# Editing a nanobody against UPF0250 protein YPO2600

The target is UPF0250 protein YPO2600/y1174/YP_1113.

Target sequence: MKTKLNELLEFPCSFTYKVMGIAEPQLVDQVVEVVQRHAPGEYTPQVKPSSKGNYHSVSITITATHIDQVETLYEELGNLELVKMVL

Starting nanobody, numbered sequentially rather than by an antibody scheme: QVQLQESGGGLVQAGGSLRLSCAASERMTENMAIGWYRQAPGKEREFVATITYLGLTRYADSVKGRFTISRDNAKNTVYLQMNSLKPEDTAVYYCAAIIAYDNELYYYWGQGTQVTVSS

Predicted structure:
């Protein structure tokens, strides 16, 4: 089901995913790998620990070109085993 | 804080449909998602579907193509349309608000509603 997000965004645009995942060393690389499959480029994700230390927040910004790209990335990022939520 | 009330569960024959509702006490915010989870007897609670503030959706593989999550912002309500139900879908279904604060995740759960699919 398509979202109304296509009506809110003008492509191309910058779109930022905030990925909340388990604080493991491989989290960032897994996020970048998914992003690279759908938006090839050079990325320097911003990583911040949670206040309790259980999670890392990985923020990564793409240049999105189509709504399908945005929706697919959301799904694949959320499907990573280490990822608990994408916002 | 946020309070959730599920409704719409019941007994249905295999192949049938149900629509679950989750009424939230507050509007969805940018740092929030609403999701559906389920727990069958003797099993752990498992993810079913989620919808974000921006309306992005994700589904468990076992329900893809059969279940649809949606929302009505005017009513602060999230729905789970369940089609082509199978006995394996029998479970207590929970609505959850997932709130990110200070880079932590906080889950707020409803009471749950029973869905029973007879063969």
């Amino acid at each position: 089901m398509k979202t109304k997000l296509n009506e809110l965004l003008e492509f191309p645009c910058s779109f930022t995913y905030k990925v909340m995942g388990i604080a493991e060393p491989q989290l960032v690389d897994q996020v970048v790998e998914v992003v690279q499959r759908h938006a090839p480029g050079e990325y320097t994700p911003q990583v911040k620990p949670s206040s309790k230390g259980n999670y890392h927040s990985v923020s990564i910004t793409i240049t999105a070109t189509h709504i399908d790209q945005v929706e697919t990335l959301y799904e694949e990022l959320g499907n990573l085993e280490l990822v608990k939520m994408v916002l | 804080q946020v309070q959730l009330q599920e409704s719409g569960g019941g007994l249905v024959q295999a192949g049938g449909s149900l629509r679950l509702s989750c009424a939230a006490s507050e509007r969805m915010t940018e740092n929030m998602a609403i999701g559906w989870y389920r727990q069958a007897p003797g099993k752990e609670r498992e993810f079913v579907a989620t919808i974000t503030y921006l309306g992005l959706t994700r589904y468990a593989d076992s329900v893809k193509g059969r279940f649809t999550i949606s929302r009505d912002n005017a009513k602060n309500t999230v729905y789970l349309q369940m089609n082509s139900l199978k006995p394996e879908d029998t479970a207590v279904y929970y609505c959850a608000a997932i709130i990110a604060y200070d880079n932590e995740l906080y889950y707020y759960w409803g009471q749950g509603t029973q869905v029973t699919v007879s063969s």

All structures and binding outcomes here are computed predictions, not experimental measurements.

## L56N

The binder's Leu56, in CDR2, rests against the target's Leu5, Glu71 and Tyr74. Is the L56N variant a poorer binder than the starting design?

Yes, it is predicted to be poorer. Asn56 keeps only the contact with Tyr74. A polar amide probably suits this largely nonpolar patch less well than leucine does. The starting sequence remains the working design.

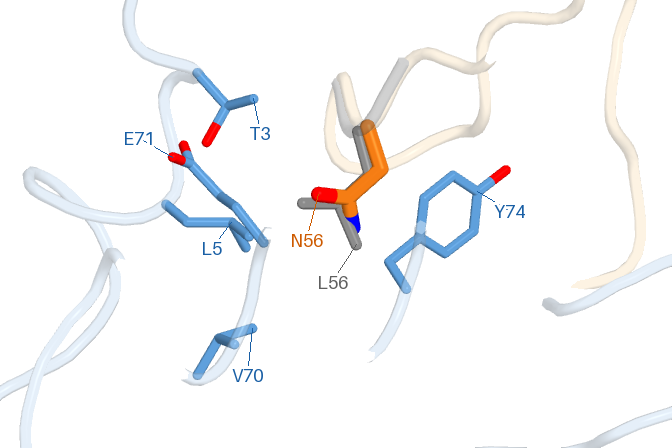
L56N is shown with the old side chain in gray, the new one in orange, and target residues including Leu5, Glu71 and Tyr74 in blue. These views use one predicted model apiece and draw its polar contacts as dashes; the description keeps to bonds found in a majority of the models.

## Y106F

In CDR3, the binder's Tyr106 only grazes the target's Lys52. Does Y106F, which removes its hydroxyl, improve binding, or is it a liability?

Neither; the prediction is neutral. Phe106 makes no lasting contact with the target, so the hydroxyl seems to contribute little. Tyr106 stays.

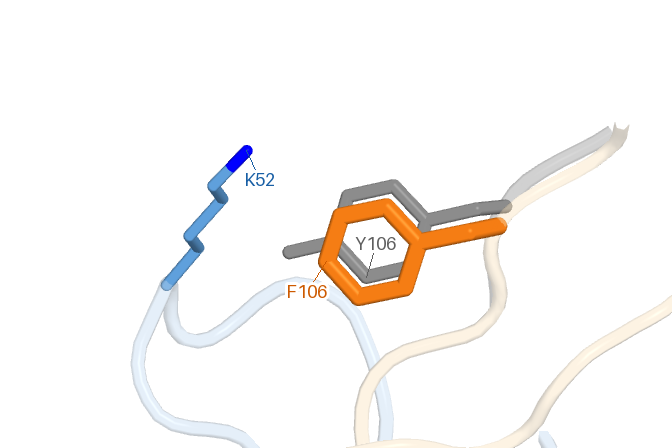
Y106F is shown with the target's Lys52.

## T57I

Thr57, in the binder's CDR2, brushes the target's Tyr74. If we swap in the T57I variant, does the binder hold on any differently?

Not really; the modelled hold is much as before. Ile57 is just as marginal to Tyr74, and added hydrophobicity presumably gains little without a surface to pack against. The edit is not kept.

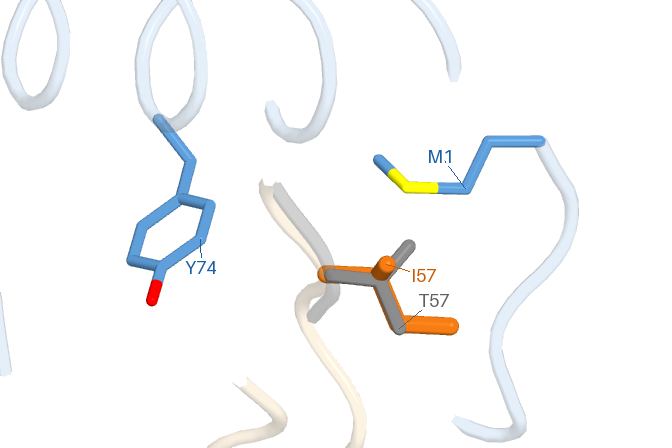
T57I appears with the target's Met1 and Tyr74.

## I98L

The binder's Ile98, in CDR3, lies against Met85 on a target strand. How does the I98L variant stack up against the working design?

It comes out ahead in predicted binding. Leu98 still meets Met85, and the binder's Ala100 now reaches the target's Met20. Moving the side chain's branch point may let this loop settle more snugly on the two methionines. I98L enters the working design.

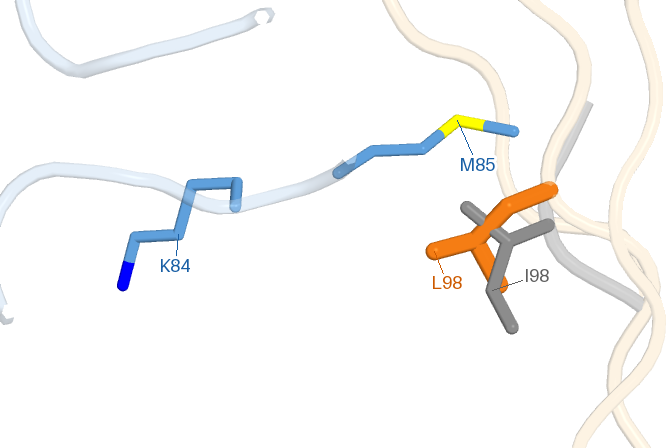
I98L is drawn beside the target's Lys84 and Met85.

## L54F/L105F

The binder's Leu54, in CDR2, touches the target's Leu5 and Phe15, while its Leu105, in CDR3, touches the target's Tyr55, Lys84 and Met85. Does L54F/L105F render the binder less effective?

Yes, it is predicted to be less effective. Phe54 loses Phe15, and Phe105 trades Met85 for Met20. The binder's Ala100 and Asn103 part from the target's Met20 and Ser57, respectively. Its Glu104 gains contact with the target's Ser51 but loses a hydrogen bond to neighboring Ser50.

The rings may be too bulky for these sites, though neither edit can be blamed separately. Both leucines stay.

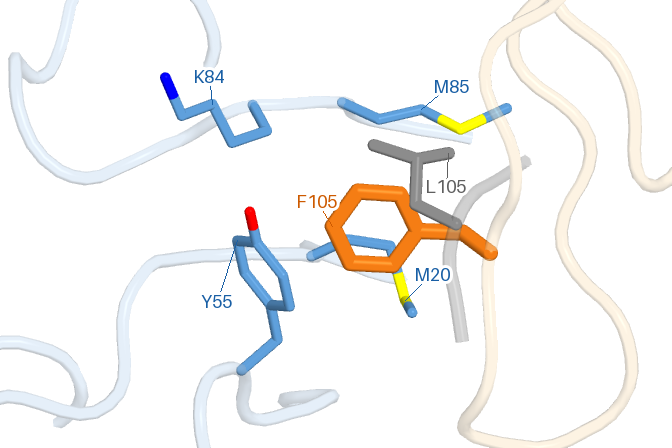
L105F is shown among the target's Met20, Tyr55, Lys84 and Met85.

## A33S/A100T

Ala33, in the binder's CDR1, scarcely reaches the target's Met85, and Ala100, in CDR3, sits against the target's Met20. After A33S/A100T, does the binder attach better than before?

Yes, it is expected to attach better. Thr100 touches both Met20 and Met85, whereas Ser33 only skims the target's Met85 and Leu87. Threonine may fill space between the methionines, but this variant alone cannot apportion the credit. Both edits are carried forward.

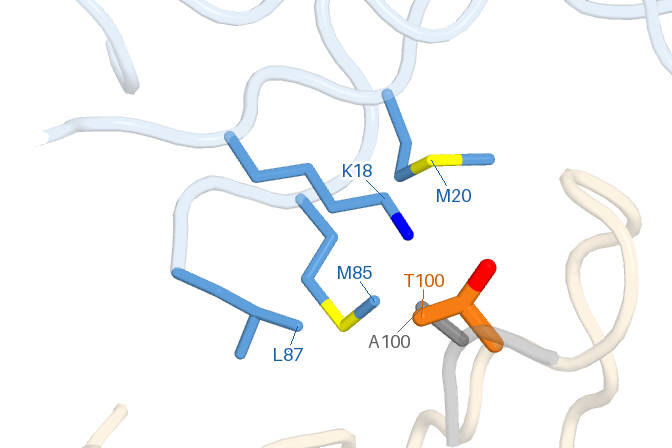
A100T is shown with the target's Lys18, Met20, Met85 and Leu87.

## E104D

The binder's Glu104, in CDR3, lies along a target loop, hydrogen bonding to Ser50, Ser51 and the backbone of Ser51 and Lys52. Is the E104D variant a poorer binder than the working design?

No, it is computed to be equivalent. Asp104 loses Lys52 but keeps the bonds to both serines, which suggests that a shorter acid can do much the same job. Glu104 is retained.

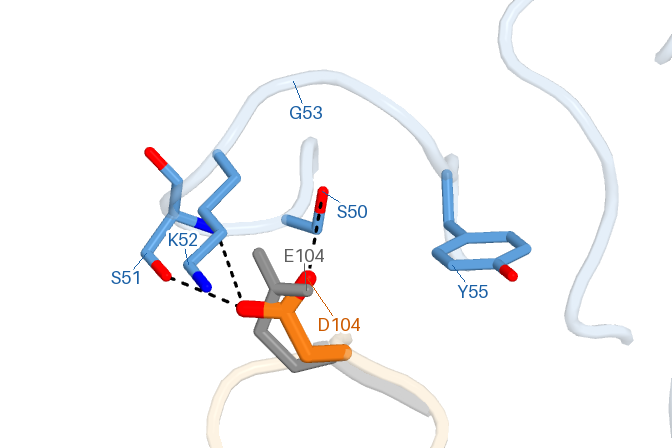
E104D appears beside target residues including Ser50, Ser51 and Lys52.

## T52I

Thr52, in the binder's CDR2, leans on the target's Tyr74. Does T52I improve binding, or is it a liability?

It improves predicted binding. Ile52 keeps Tyr74 and adds the target's Leu87, while the binder's Ser33 settles against the target's Met85. The same substitution made no difference at binder position 57, but here the extra hydrocarbon finds a nonpolar partner, which likely explains the gain. T52I joins the working design.

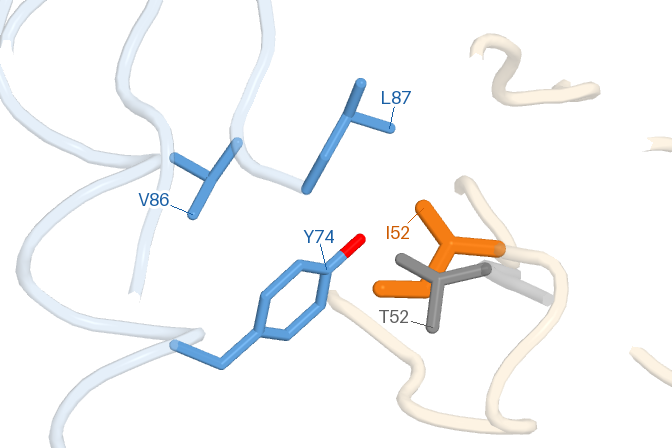
T52I is drawn with the target's Tyr74, Val86 and Leu87.

## N31S

The binder's Asn31, in CDR1, has only glancing contact with the target's Met85 and Leu87. If we swap in N31S, does the binder hold on any differently?

Not really, according to the prediction. Ser31 grazes the same two residues, so this position seems peripheral. Asn31 stays.

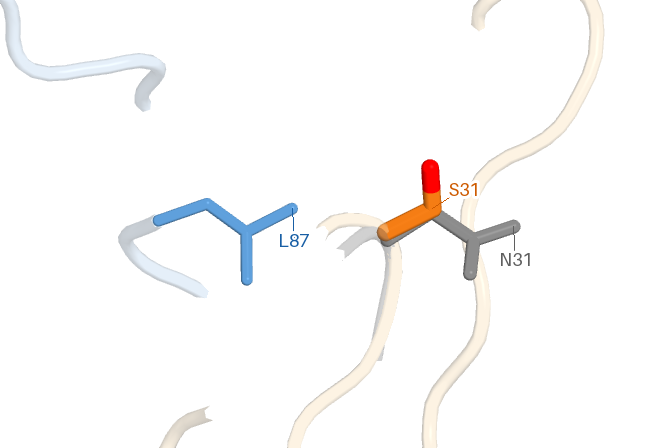
N31S is shown with the target's Leu87.

## R58T

Arg58, in the binder's CDR2, stretches over Tyr74, Glu75 and Gly78 of a target helix, hydrogen bonding to that helix's Asn79 and to the Gly78 backbone. How does the R58T variant stack up against the working design?

It falls far behind in predicted binding. Thr58 still touches Glu75 and Gly78, but both hydrogen bonds and the Tyr74 contact disappear. The binder's Thr100 also loses the target's Met20. Threonine is probably too short to replace arginine, which combines a long stem for packing with a tip that donates hydrogen bonds. Arg58 stays.

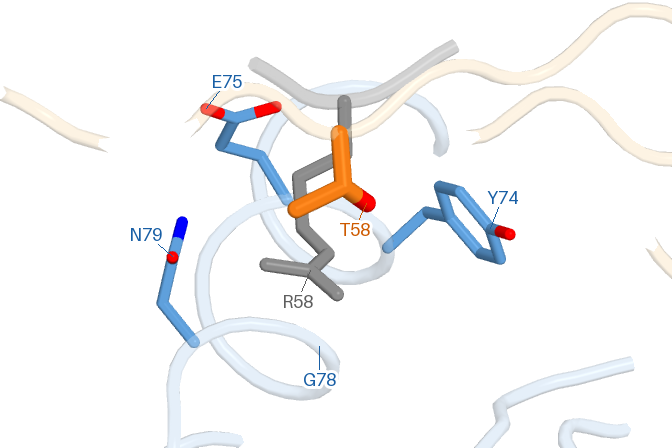
R58T is shown against the target's Tyr74, Glu75, Gly78 and Asn79.

## S33M/L105E

The binder's Ser33 in CDR1 and Leu105 in CDR3 both contact the target's Met85, and Leu105 also meets the target's Tyr55 and Lys84. Does S33M/L105E render the binder less effective?

Yes, it is modelled as far less effective. Met33 still touches Met85, but Glu105 keeps only Lys84, with no salt bridge appearing. The binder's Thr100 comes away from the target's Met20. Placing a charge on a mostly hydrophobic patch is a plausible cause, although the bulk of Met33 could contribute. Neither edit is kept.

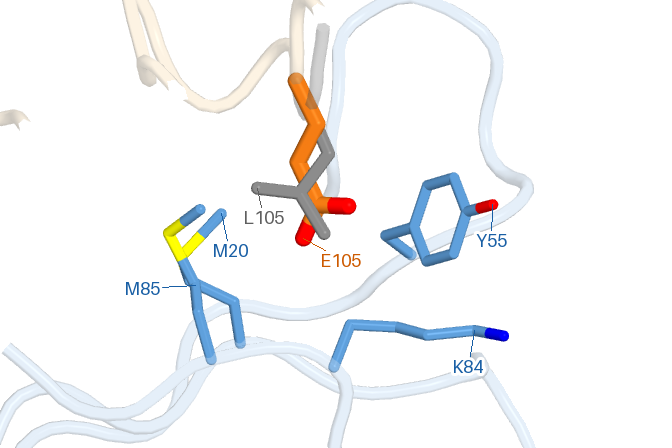
L105E appears with the target's Met20, Tyr55, Lys84 and Met85.

## G55D

Gly55, in the binder's CDR2, has no consistent contact with the target. After G55D, does the binder attach better than before?

No, it is predicted to attach about as before. Asp55 finds no stable partner either, and its charge presumably stays in solvent. The working design keeps Gly55.

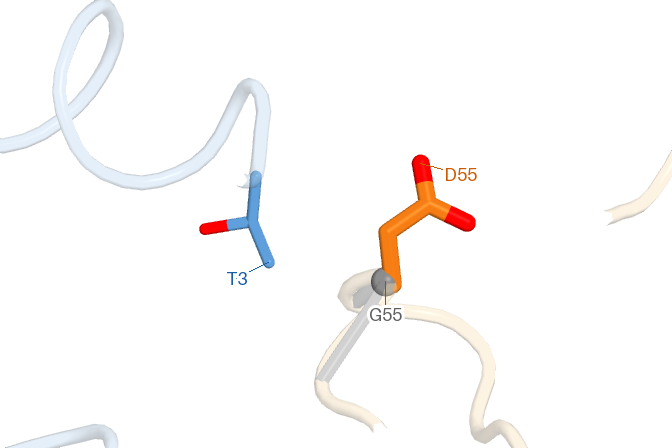
G55D is drawn with the target's Thr3.

## L98D

The binder's Leu98, in CDR3, presses against the target's Met85. Is the L98D variant a poorer binder than the working design?

Yes, it is computed to be poorer. Asp98 still touches Met85, but the binder's Ser33 loses that residue and its Thr100 loses the target's Met20. A carboxylate beside methionine likely gives up water without gaining a polar partner, so a contact can persist while its chemistry worsens. Leu98 stays.

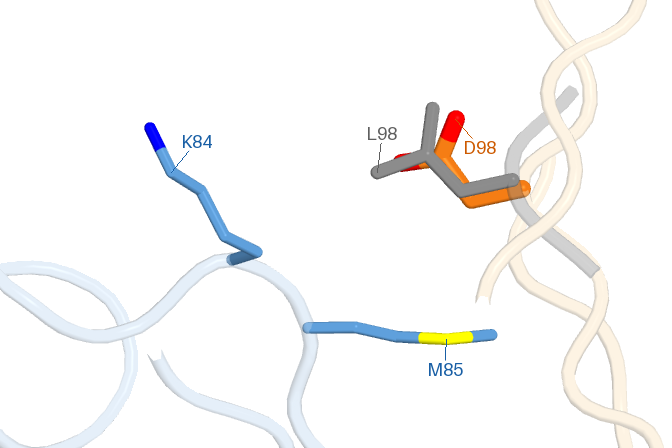
L98D is shown beside the target's Lys84 and Met85.

## L56F/R58N

In CDR2, the binder's Leu56 nestles among the target's Leu5, Val70, Glu71 and Tyr74. Nearby, its Arg58 spans the target's Tyr74, Glu75 and Gly78, bonding to Asn79 and the Gly78 backbone. Does L56F/R58N improve binding, or is it a liability?

It is a predicted liability. Phe56 adds the target's Phe15, but the binder's Leu54 loses Leu5. Asn58 bonds to Asn79 and the Glu75 backbone while giving up Tyr74 and Gly78. Farther away, the binder's Asn103 picks up the target's Lys48.

The new contacts apparently fail to offset asparagine's shorter reach, crowding by the ring, or both. Neither edit is carried forward.

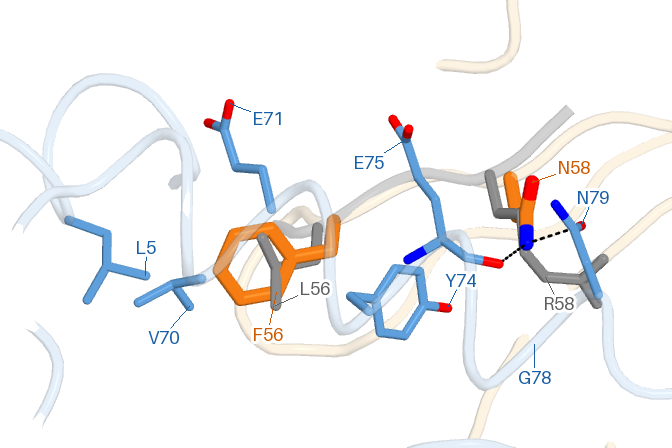
L56F/R58N is shown with target residues including Leu5, Tyr74, Glu75, Gly78 and Asn79.

## L98I

L98I restores the starting residue where the binder's CDR3 leucine meets the target's Met85. If we swap in this variant, does the binder hold on any differently?

Not really; the expected hold is about the same. Ile98 keeps Met85, and the binder's Asp102 gains a backbone hydrogen bond with the target's Ser51. The binder's Thr100 and Leu105 lose the target's Met20 and Met85, respectively.

These changes may cancel out, and leucine's earlier advantage seems to depend on the surrounding sequence. Losing the Met20 contact evidently need not mean a worse prediction. Leu98 remains.

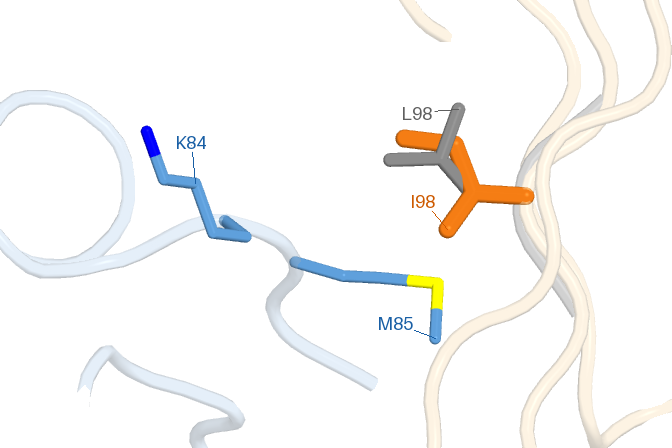
L98I appears with the target's Lys84 and Met85.

## S33A

The binder's Ser33, in CDR1, rests on the target's Met85, and S33A returns it to alanine. How does this variant stack up against the working design?

It is roughly level in predicted binding. Ala33 also contacts Met85, so the hydroxyl looks dispensable. This points to Thr100 as the likelier source of the gain from A33S/A100T, although the binder has acquired Ile52 since then. Ser33 stays.

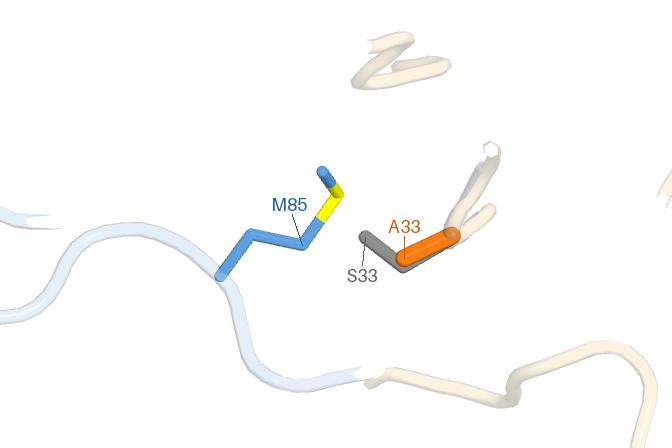
S33A is drawn next to the target's Met85.

## The final design: A33S/T52I/I98L/A100T

The best design overall is predicted to bind far better than the starting nanobody, and its interface is modelled with confidence.

Final sequence: QVQLQESGGGLVQAGGSLRLSCAASERMTENMSIGWYRQAPGKEREFVATIIYLGLTRYADSVKGRFTISRDNAKNTVYLQMNSLKPEDTAVYYCAALITYDNELYYYWGQGTQVTVSS

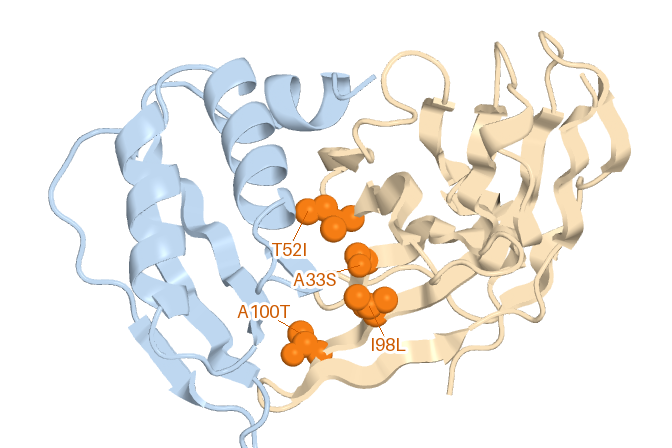
The whole final complex shows the target in pale blue and the binder in pale orange, with side chains that differ from the start as orange spheres.

## What this target wants from a binder

The predictions favor medium-sized hydrophobic side chains in CDR2. The binder's Ile52 spans the target's Tyr74 and Leu87, while its Leu54 and Leu56 cover the patch around the target's Leu5. Beside them, binder position 58 is best served, among the residues tried, by arginine, which reaches the target's Gly78 and Asn79 for hydrogen bonds.

In CDR3, they favor compact, uncharged packing around the target's Met20 and Met85: leucine at 98 (or isoleucine in the final context), threonine at 100 and leucine at 105. A small residue at CDR1 position 33, serine or alanine, completes that patch. Either glutamate or aspartate at binder position 104 can bond to the target's Ser50 loop.

The predictions disfavor shortening the binder's Arg58, or placing asparagine at 56 or aspartate at 98. Phenylalanine at 54, 56 or 105, methionine at 33 and glutamate at 105 also warrant caution, though each appears only in a paired edit. The edits at peripheral binder positions 31, 55, 57 and 106 leave predicted binding about the same.